Interviewer: The target is an HTH domain-containing protein from Alteromonadaceae, possibly a single domain of it. The site mixes acidic and basic side chains with exposed nonpolar ones, so a nanobody has to cover greasy surface without burying an unpartnered charge.

The target sequence is: MKKVISTSVVKSAGDRVIRCFLLETLIPRYPKYKTVAQLQEELITHGFECSKKTIYRDMDLLSCFKPIVCAEETHPRGYSMYTD

The starting nanobody is: QVQLVESGGGLVRPGGSLRLSCAASGSISIFNSVGWYRQAPGKQRELVARILGLGYLLYADSVKGRFTISRDNAKNAVYLQMNSLKPEDTAVYYCNARRFAEGLLDYWGQGTQVTVSS

This is the structural model for those sequences.
Amino acid sequence: MKKVISTSVVKSAGDRVIRCFLLETLIPRYPKYKTVAQLQEELITHGFECSKKTIYRDMDLLSCFKPIVCAEETHPRGYSMYTD
Amino acid sequence: QVQLVESGGGLVRPGGSLRLSCAASGSISIFNSVGWYRQAPGKQRELVARILGLGYLLYADSVKGRFTISRDNAKNAVYLQMNSLKPEDTAVYYCNARRFAEGLLDYWGQGTQVTVSS
């Protein structure tokens, strides 16, 4: 038997908006890079405990209107905002 | 699973032009970024051009002013207009589609050969 609790979905959406704004500010300007692990650690210090998968989903959304680039040759890969 | 197929490669003289096309089997609009890479024999694959969010364009320095990347979501295609071709542009050219999901996801075409030679 599975339960679905709708109130957590509404609260979660609000938290995601705030987290995405914060994430946008934490991603460094090109040519500086941060890994998802570094971004995760910083989000935790701002009160957002989330998985690396969640950060990738947030970056998926952000990349629709922000120019996120990936360092092609680093492992783990770093990310940066490509703004002129 | 998205499949990418490049076309338009061939043999051309220095100073000539080619237009590469990349057709996708699935909707390309779901990808946050699309690009072209190239690999010459004995060299590492390198970025040529990439379209980023809100249409920001990233070009390798070696192709700036000569190459133009574009996409047409309605035709489900990505293009690379290559002008003023030089022998050093000789390579296999690969189309790439990229998105974030639960990690970085890259989809690659099989490549199309471009040869610039007298």

How do they meet?

Designer: Every structure and outcome here is a computer prediction of binding, not a measurement. Numbering runs sequentially along each chain, with no antibody scheme. The binder's CDR3 sets Phe100 among target Tyr56, Met59, Asp60, Ser63, Ile68 and Tyr79, with salt bridges around it. CDR2 lies along the target's loop from Phe65 to Pro67 and reaches its Tyr82.

Interviewer: Up, down or flat: predicted binding after Y56K/L58M?

Designer: Up, and this variant becomes the incumbent. Binder Tyr56 rests only on target Pro67, whereas lysine also lies against Tyr82 and forms a salt bridge with Asp84. Binder Met58 keeps leucine's contact with target Tyr82 and adds Tyr30 and Val69. Both flexible chains reach further across the surface, so either could be responsible.

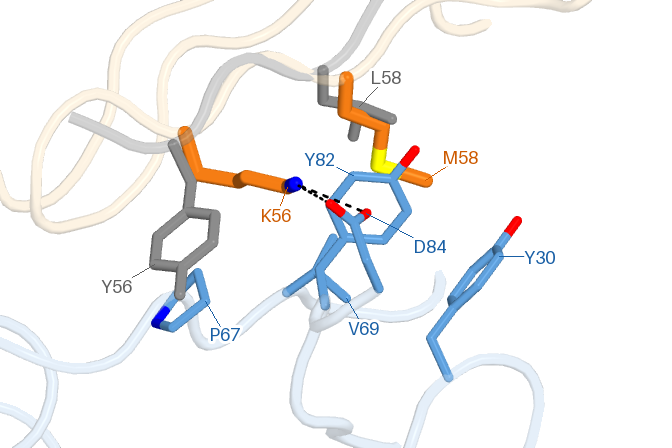
Y56K/L58M near target Tyr30, Pro67, Val69, Tyr82 and Asp84, with old side chains gray, new ones orange and target residues blue. Each close-up shows one of several predicted models, with close polar atoms joined by dashes; the text counts only contacts that most of the models share.

Interviewer: Characterise the effect of M58F/G103V.

Designer: Very unfavourable: predicted binding suffers badly. The variant has no reliable docking position, so its contacts cannot be read. A rigid ring may not fit where binder Met58 lies, or valine may strain CDR3 at Gly103, which only grazes target Tyr56.

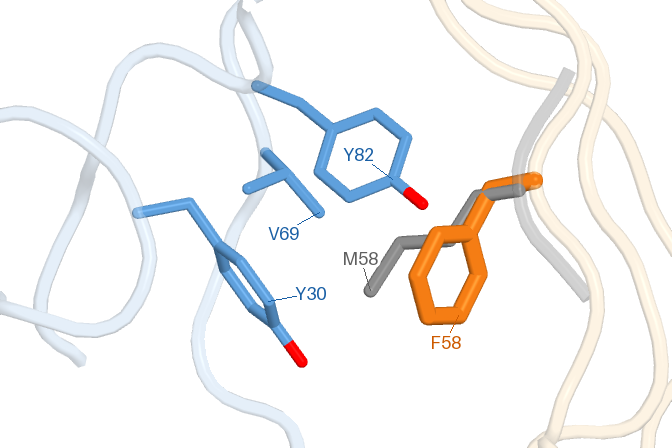
M58F, laid onto the earlier design's pose, with target Tyr30, Val69 and Tyr82.

Interviewer: Does K56Y/E102Q weaken or strengthen the association?

Designer: It weakens it in the prediction. Restoring the binder's tyrosine gives up target Asp84 and Tyr82. Binder Gln102 still leans on target Lys53, but a neutral amide cannot keep glutamate's salt bridge. Losing charge pairs at both ends is the likely cost, though their shares are unclear.

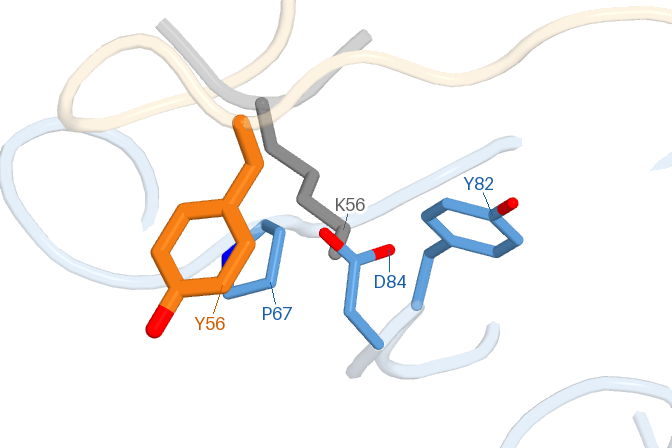
K56Y with target Pro67, Tyr82 and Asp84.

Interviewer: Which way does binding go after G53R/L54I?

Designer: Up, as modelled, and both substitutions are carried forward. Binder Gly53 hardly reaches the target. Arginine there forms a salt bridge with target Asp60, hydrogen bonds to its backbone and to Ser63, and lies against Ser63 and Cys64. Binder Ile54 extends leucine's contact with target Phe65 to Lys66 and Pro67.

The neighbours adjust too. Binder Asn32 trades hydrogen bonds with target Asp60 and Ser63 for one to the Ile68 backbone. Binder Arg50 and Arg99 pair with target Glu72 and Asp60 respectively, while binder Leu52 leaves target Tyr82.

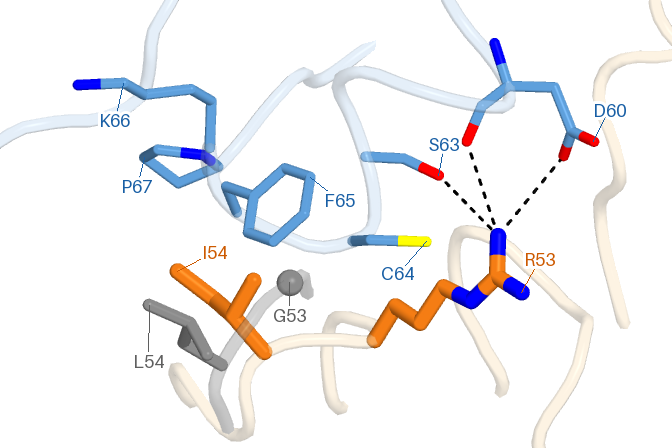
G53R/L54I with target Asp60 and the stretch from Ser63 to Pro67.

Interviewer: What is the effect of N32S?

Designer: Unfavourable: computed binding suffers. Binder Asn32 rests on target Ser63 and bonds to the Ile68 backbone, while serine merely brushes Ser63. It is still polar, but apparently too short to bridge that gap.

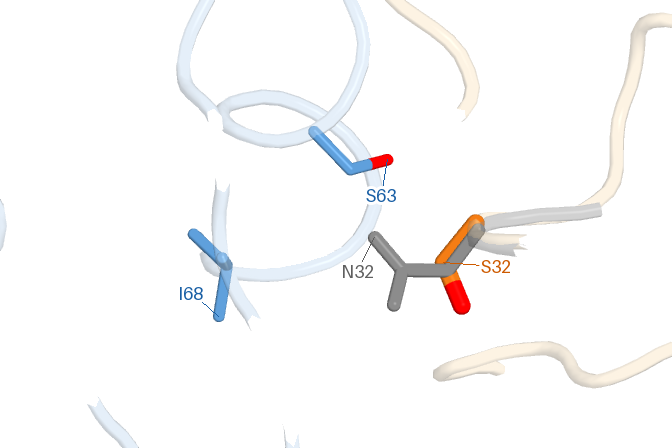
N32S with target Ser63 and Ile68.

Interviewer: Is the association weaker or stronger with R53I/E102Y?

Designer: Much weaker, the model predicts. Binder Ile53 touches only target Cys64 and has no polar group for Asp60 or Ser63. Binder Tyr102 loses the salt bridges to target Lys53 and Arg57. The binder's Asn32 returns to its original partners, which evidently cannot make up for these combined losses.

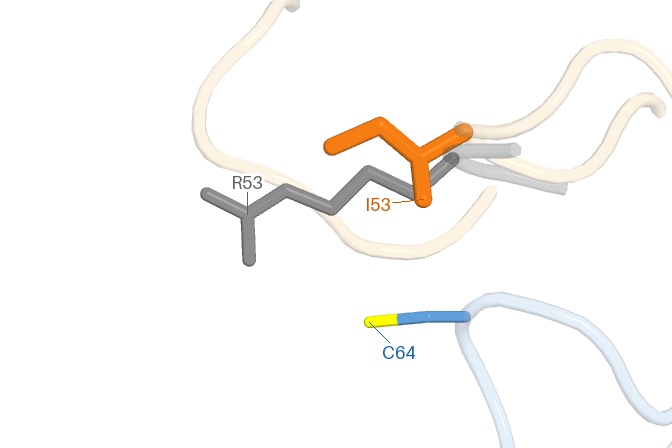
R53I with target Cys64, the old binder laid onto the new pose.

Interviewer: Up, down or flat after R50K?

Designer: Predicted binding goes up, making this the incumbent. Arginine and lysine at this binder position both form a salt bridge with target Glu72, so the contacts do not explain the gain. The smaller charged group may sit more easily where binder Tyr37 and Arg98 also converge, but that is conjecture.

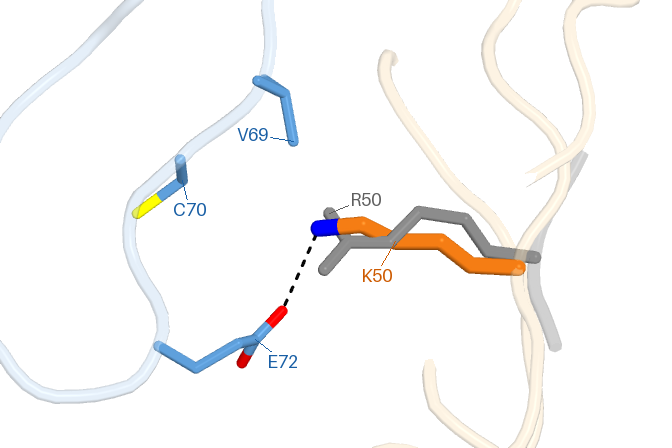
R50K with target Val69, Cys70 and Glu72.

Interviewer: How would you characterise I54Y/D106Y?

Designer: Strongly unfavourable for predicted binding. Binder Tyr54 covers the same target loop residues as isoleucine. Binder Tyr106, however, scarcely meets target Arg77, with which aspartate forms a salt bridge. That is the visible loss, although the bulk of Tyr54 may also matter.

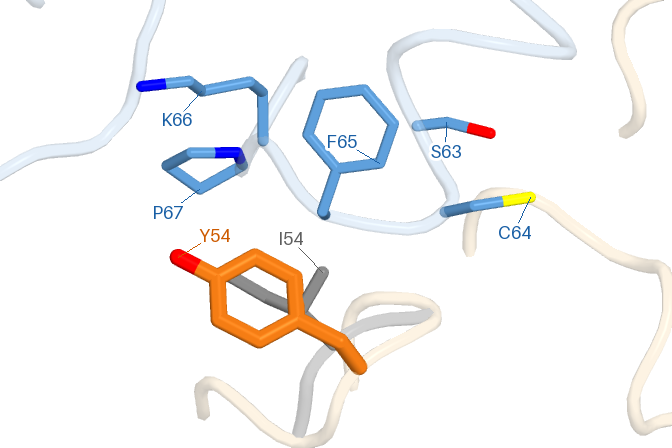
I54Y with the target stretch from Ser63 to Pro67.

Interviewer: Does I54R weaken the association or strengthen it?

Designer: It is expected to weaken it. The binder's arginine keeps target Phe65 and picks up Cys64, but leaves Lys66 and Pro67. It finds no acidic partner and brings positive charge near Lys66, so a compact nonpolar group probably suits this loop better.

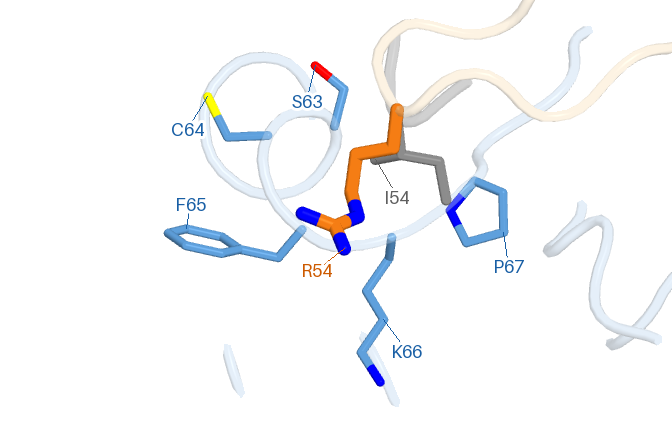
I54R with target Ser63, Cys64, Phe65, Lys66 and Pro67.

Interviewer: And the direction after L52R?

Designer: Sharply down in the prediction. Binder Leu52 sits on target Pro67. Arginine instead pairs with target Glu73, and the nanobody docks differently. I infer that the original arrangement cannot house a long, charged group here, and the new salt bridge does not compensate.

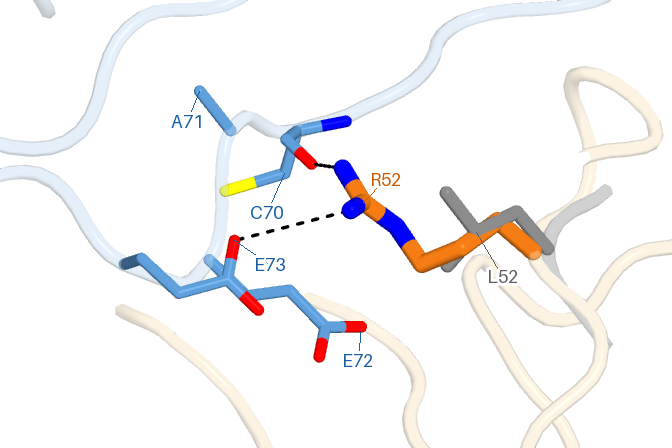
L52R with target Cys70, Ala71, Glu72 and Glu73, the old binder laid onto the new pose.

Interviewer: Characterise the effect of L104V.

Designer: Unfavourable: modelled binding falls. Binder Leu104 only skims the target, while valine settles against its Cys70, Arg77 and Tyr79, and binder Arg98 also meets Cys70. Yet binder Phe100 loses target Tyr56, Asp60 and Ser63. CDR3 seems to gain contact at its edge by unseating its central ring.

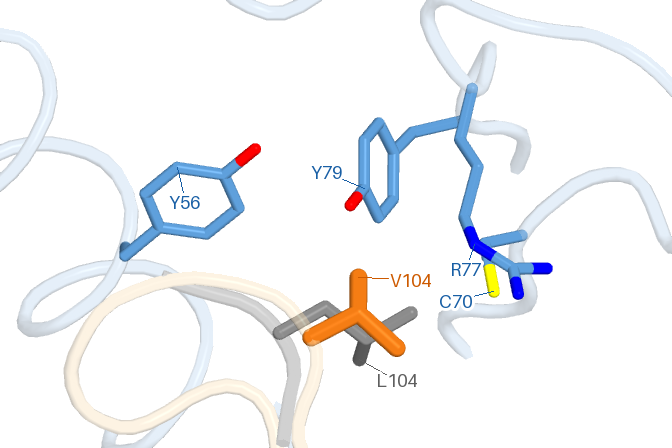
L104V with target Tyr56, Cys70, Arg77 and Tyr79.

Interviewer: Does I30N/K56D strengthen or weaken the association?

Designer: It weakens the predicted association. Binder position 30 is at the fringe of target Asp60 with either residue. Binder Asp56 still touches target Tyr82, but puts a negative charge where lysine pairs with Asp84. That reversal is the likelier cause, and fits the earlier variant that removes this lysine.

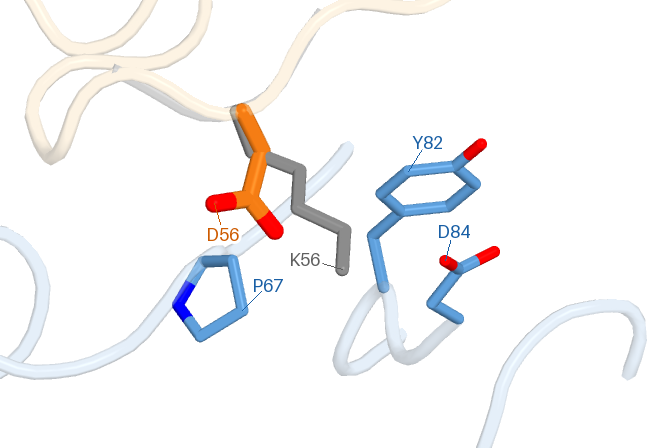
K56D with target Pro67, Tyr82 and Asp84.

Interviewer: Up, down or flat with I54L/F100Y?

Designer: Far down, by the computation. Binder Tyr100 gains a hydrogen bond to the target's Ile68 backbone but loses Tyr56 and Ser63, as though the hydroxyl displaces the ring. Binder Leu54 slides from target Pro67 toward Cys64, while binder Lys56 picks up Pro67. With both positions shifting, neither can take the blame alone.

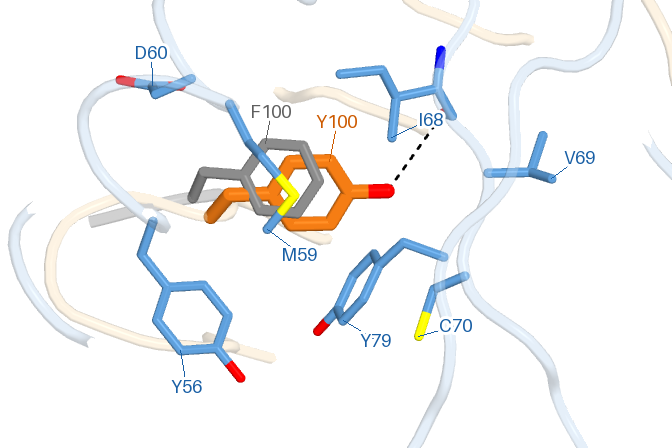
F100Y with target Tyr56, Met59, Asp60, Ile68, Val69, Cys70 and Tyr79.

Interviewer: What effect does I54P have?

Designer: Neutral: predicted binding is about the same, and the incumbent keeps isoleucine. The binder's proline covers target Phe65, Lys66 and Pro67 just as isoleucine does. Binder Leu52 and Lys56 add contacts with target Ile68 and Pro67 respectively, without clear benefit. Another compact nonpolar residue apparently does the same job.

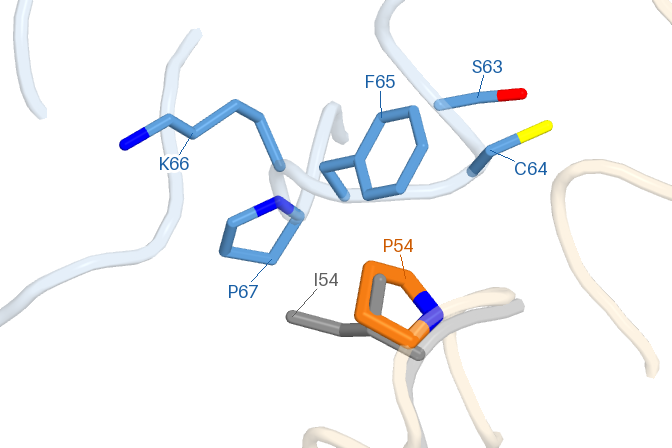
I54P against the target stretch from Ser63 to Pro67.

Interviewer: Weaker or stronger with A101S/D106H?

Designer: Far weaker, as predicted. Binder Ser101 meets target Asp60, where alanine makes only glancing contacts nearby, but binder His106 loses the salt bridge to target Arg77. Binder Tyr37 and Lys50 also lose their bonds to target Glu72, and binder Asn32 swaps Ile68 for its original partners. Both variants that replace Asp106 fare badly, which suggests its charge matters, though neither isolates it.

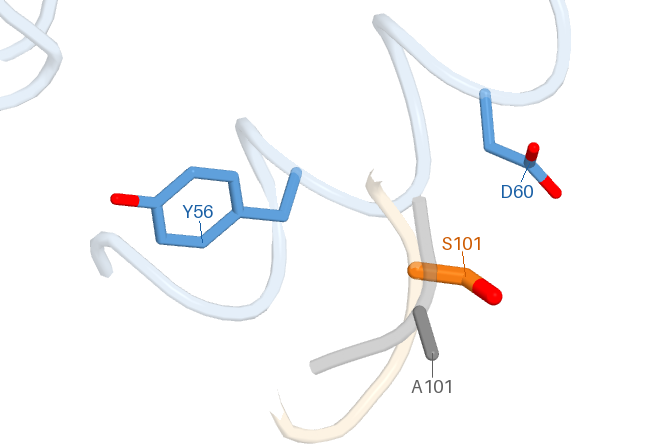
A101S with target Tyr56 and Asp60.

Interviewer: Where does binding go after R53H?

Designer: Down, in the model. Binder His53 still lies against target Ser63 and Cys64, but the salt bridge to Asp60 and the hydrogen bonds disappear. Histidine is shorter and mostly neutral, so this lone substitution suggests that arginine's reach and charge count for more than simply filling the space.

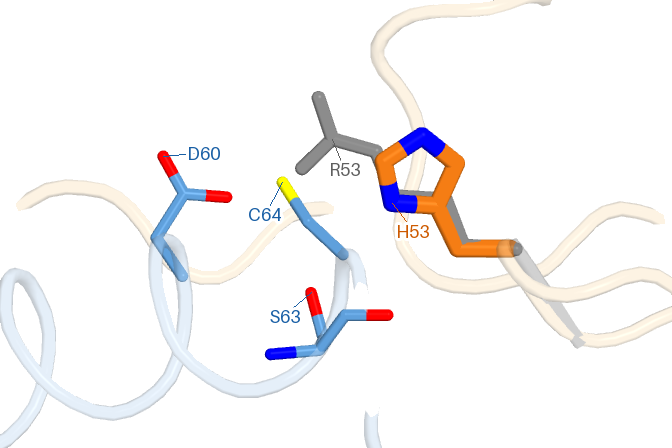
R53H with target Asp60, Ser63 and Cys64.

Interviewer: Characterise the effect of L104R.

Designer: Highly unfavourable: expected binding drops steeply. Binder Arg104 finds no stable partner where leucine lies loosely near target Arg77, so charge repulsion is plausible. Elsewhere, binder Phe100 loses target Tyr56, binder Glu102 loses target Arg57, and binder Asn32 loses its backbone bond. As with valine, the change spreads to Phe100, suggesting that leucine helps hold CDR3 in shape.

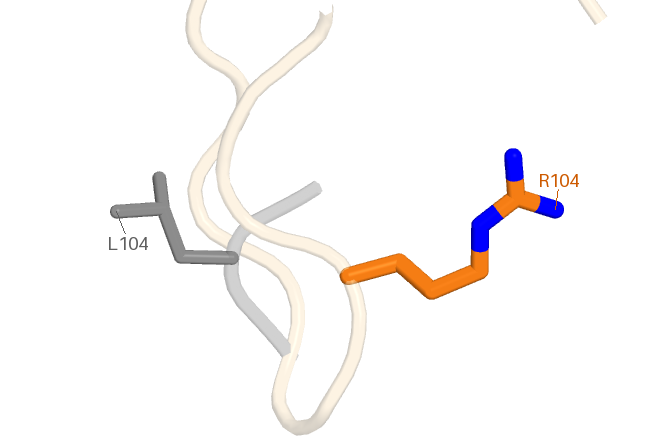
L104R, with the old binder laid onto the new pose and no target residue close enough to draw.

Interviewer: Which design is best overall?

Designer: The one carrying R50K/G53R/L54I/Y56K/L58M, all in CDR2. Its predicted binding is far better than that of the starting nanobody, and its modelled interface is confident.

Its sequence is: QVQLVESGGGLVRPGGSLRLSCAASGSISIFNSVGWYRQAPGKQRELVAKILRIGKLMYADSVKGRFTISRDNAKNAVYLQMNSLKPEDTAVYYCNARRFAEGLLDYWGQGTQVTVSS

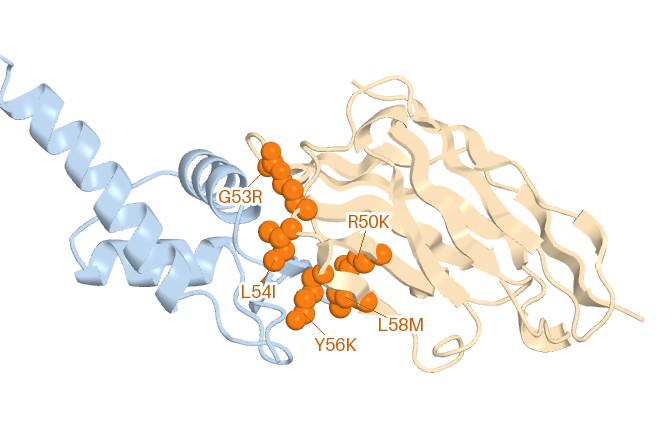
The whole final complex, with the target pale blue, the binder pale orange and side chains that differ from the start as orange spheres.

Interviewer: So what does this target want from a binder?

Designer: The predictions favour a nonpolar centre surrounded by matched charges. On the binder, that means Phe100 seated among the target's helix and strand residues, Leu52 on target Pro67, a compact isoleucine or proline at position 54, and flexible Met58 over target Val69 and Tyr82.

Around them, the favoured binder-to-target pairs are Arg53 with Asp60, Lys56 with Asp84, Lys50 and Arg98 with Glu72, Glu102 with Lys53 and Arg57, and Asp106 with Arg77. Binder Tyr37 also bonds to target Glu72, and Asn32 has the length to reach the target's Ile68 backbone. Support for Lys56, Met58, Phe100, Glu102 and Asp106 comes from paired substitutions, so it is less direct.

The predictions argue against removing those charges, placing arginine at binder positions 52, 54 or 104, and trading away Leu104 for closer contact. A new contact seems worth little if it moves Phe100 out of place.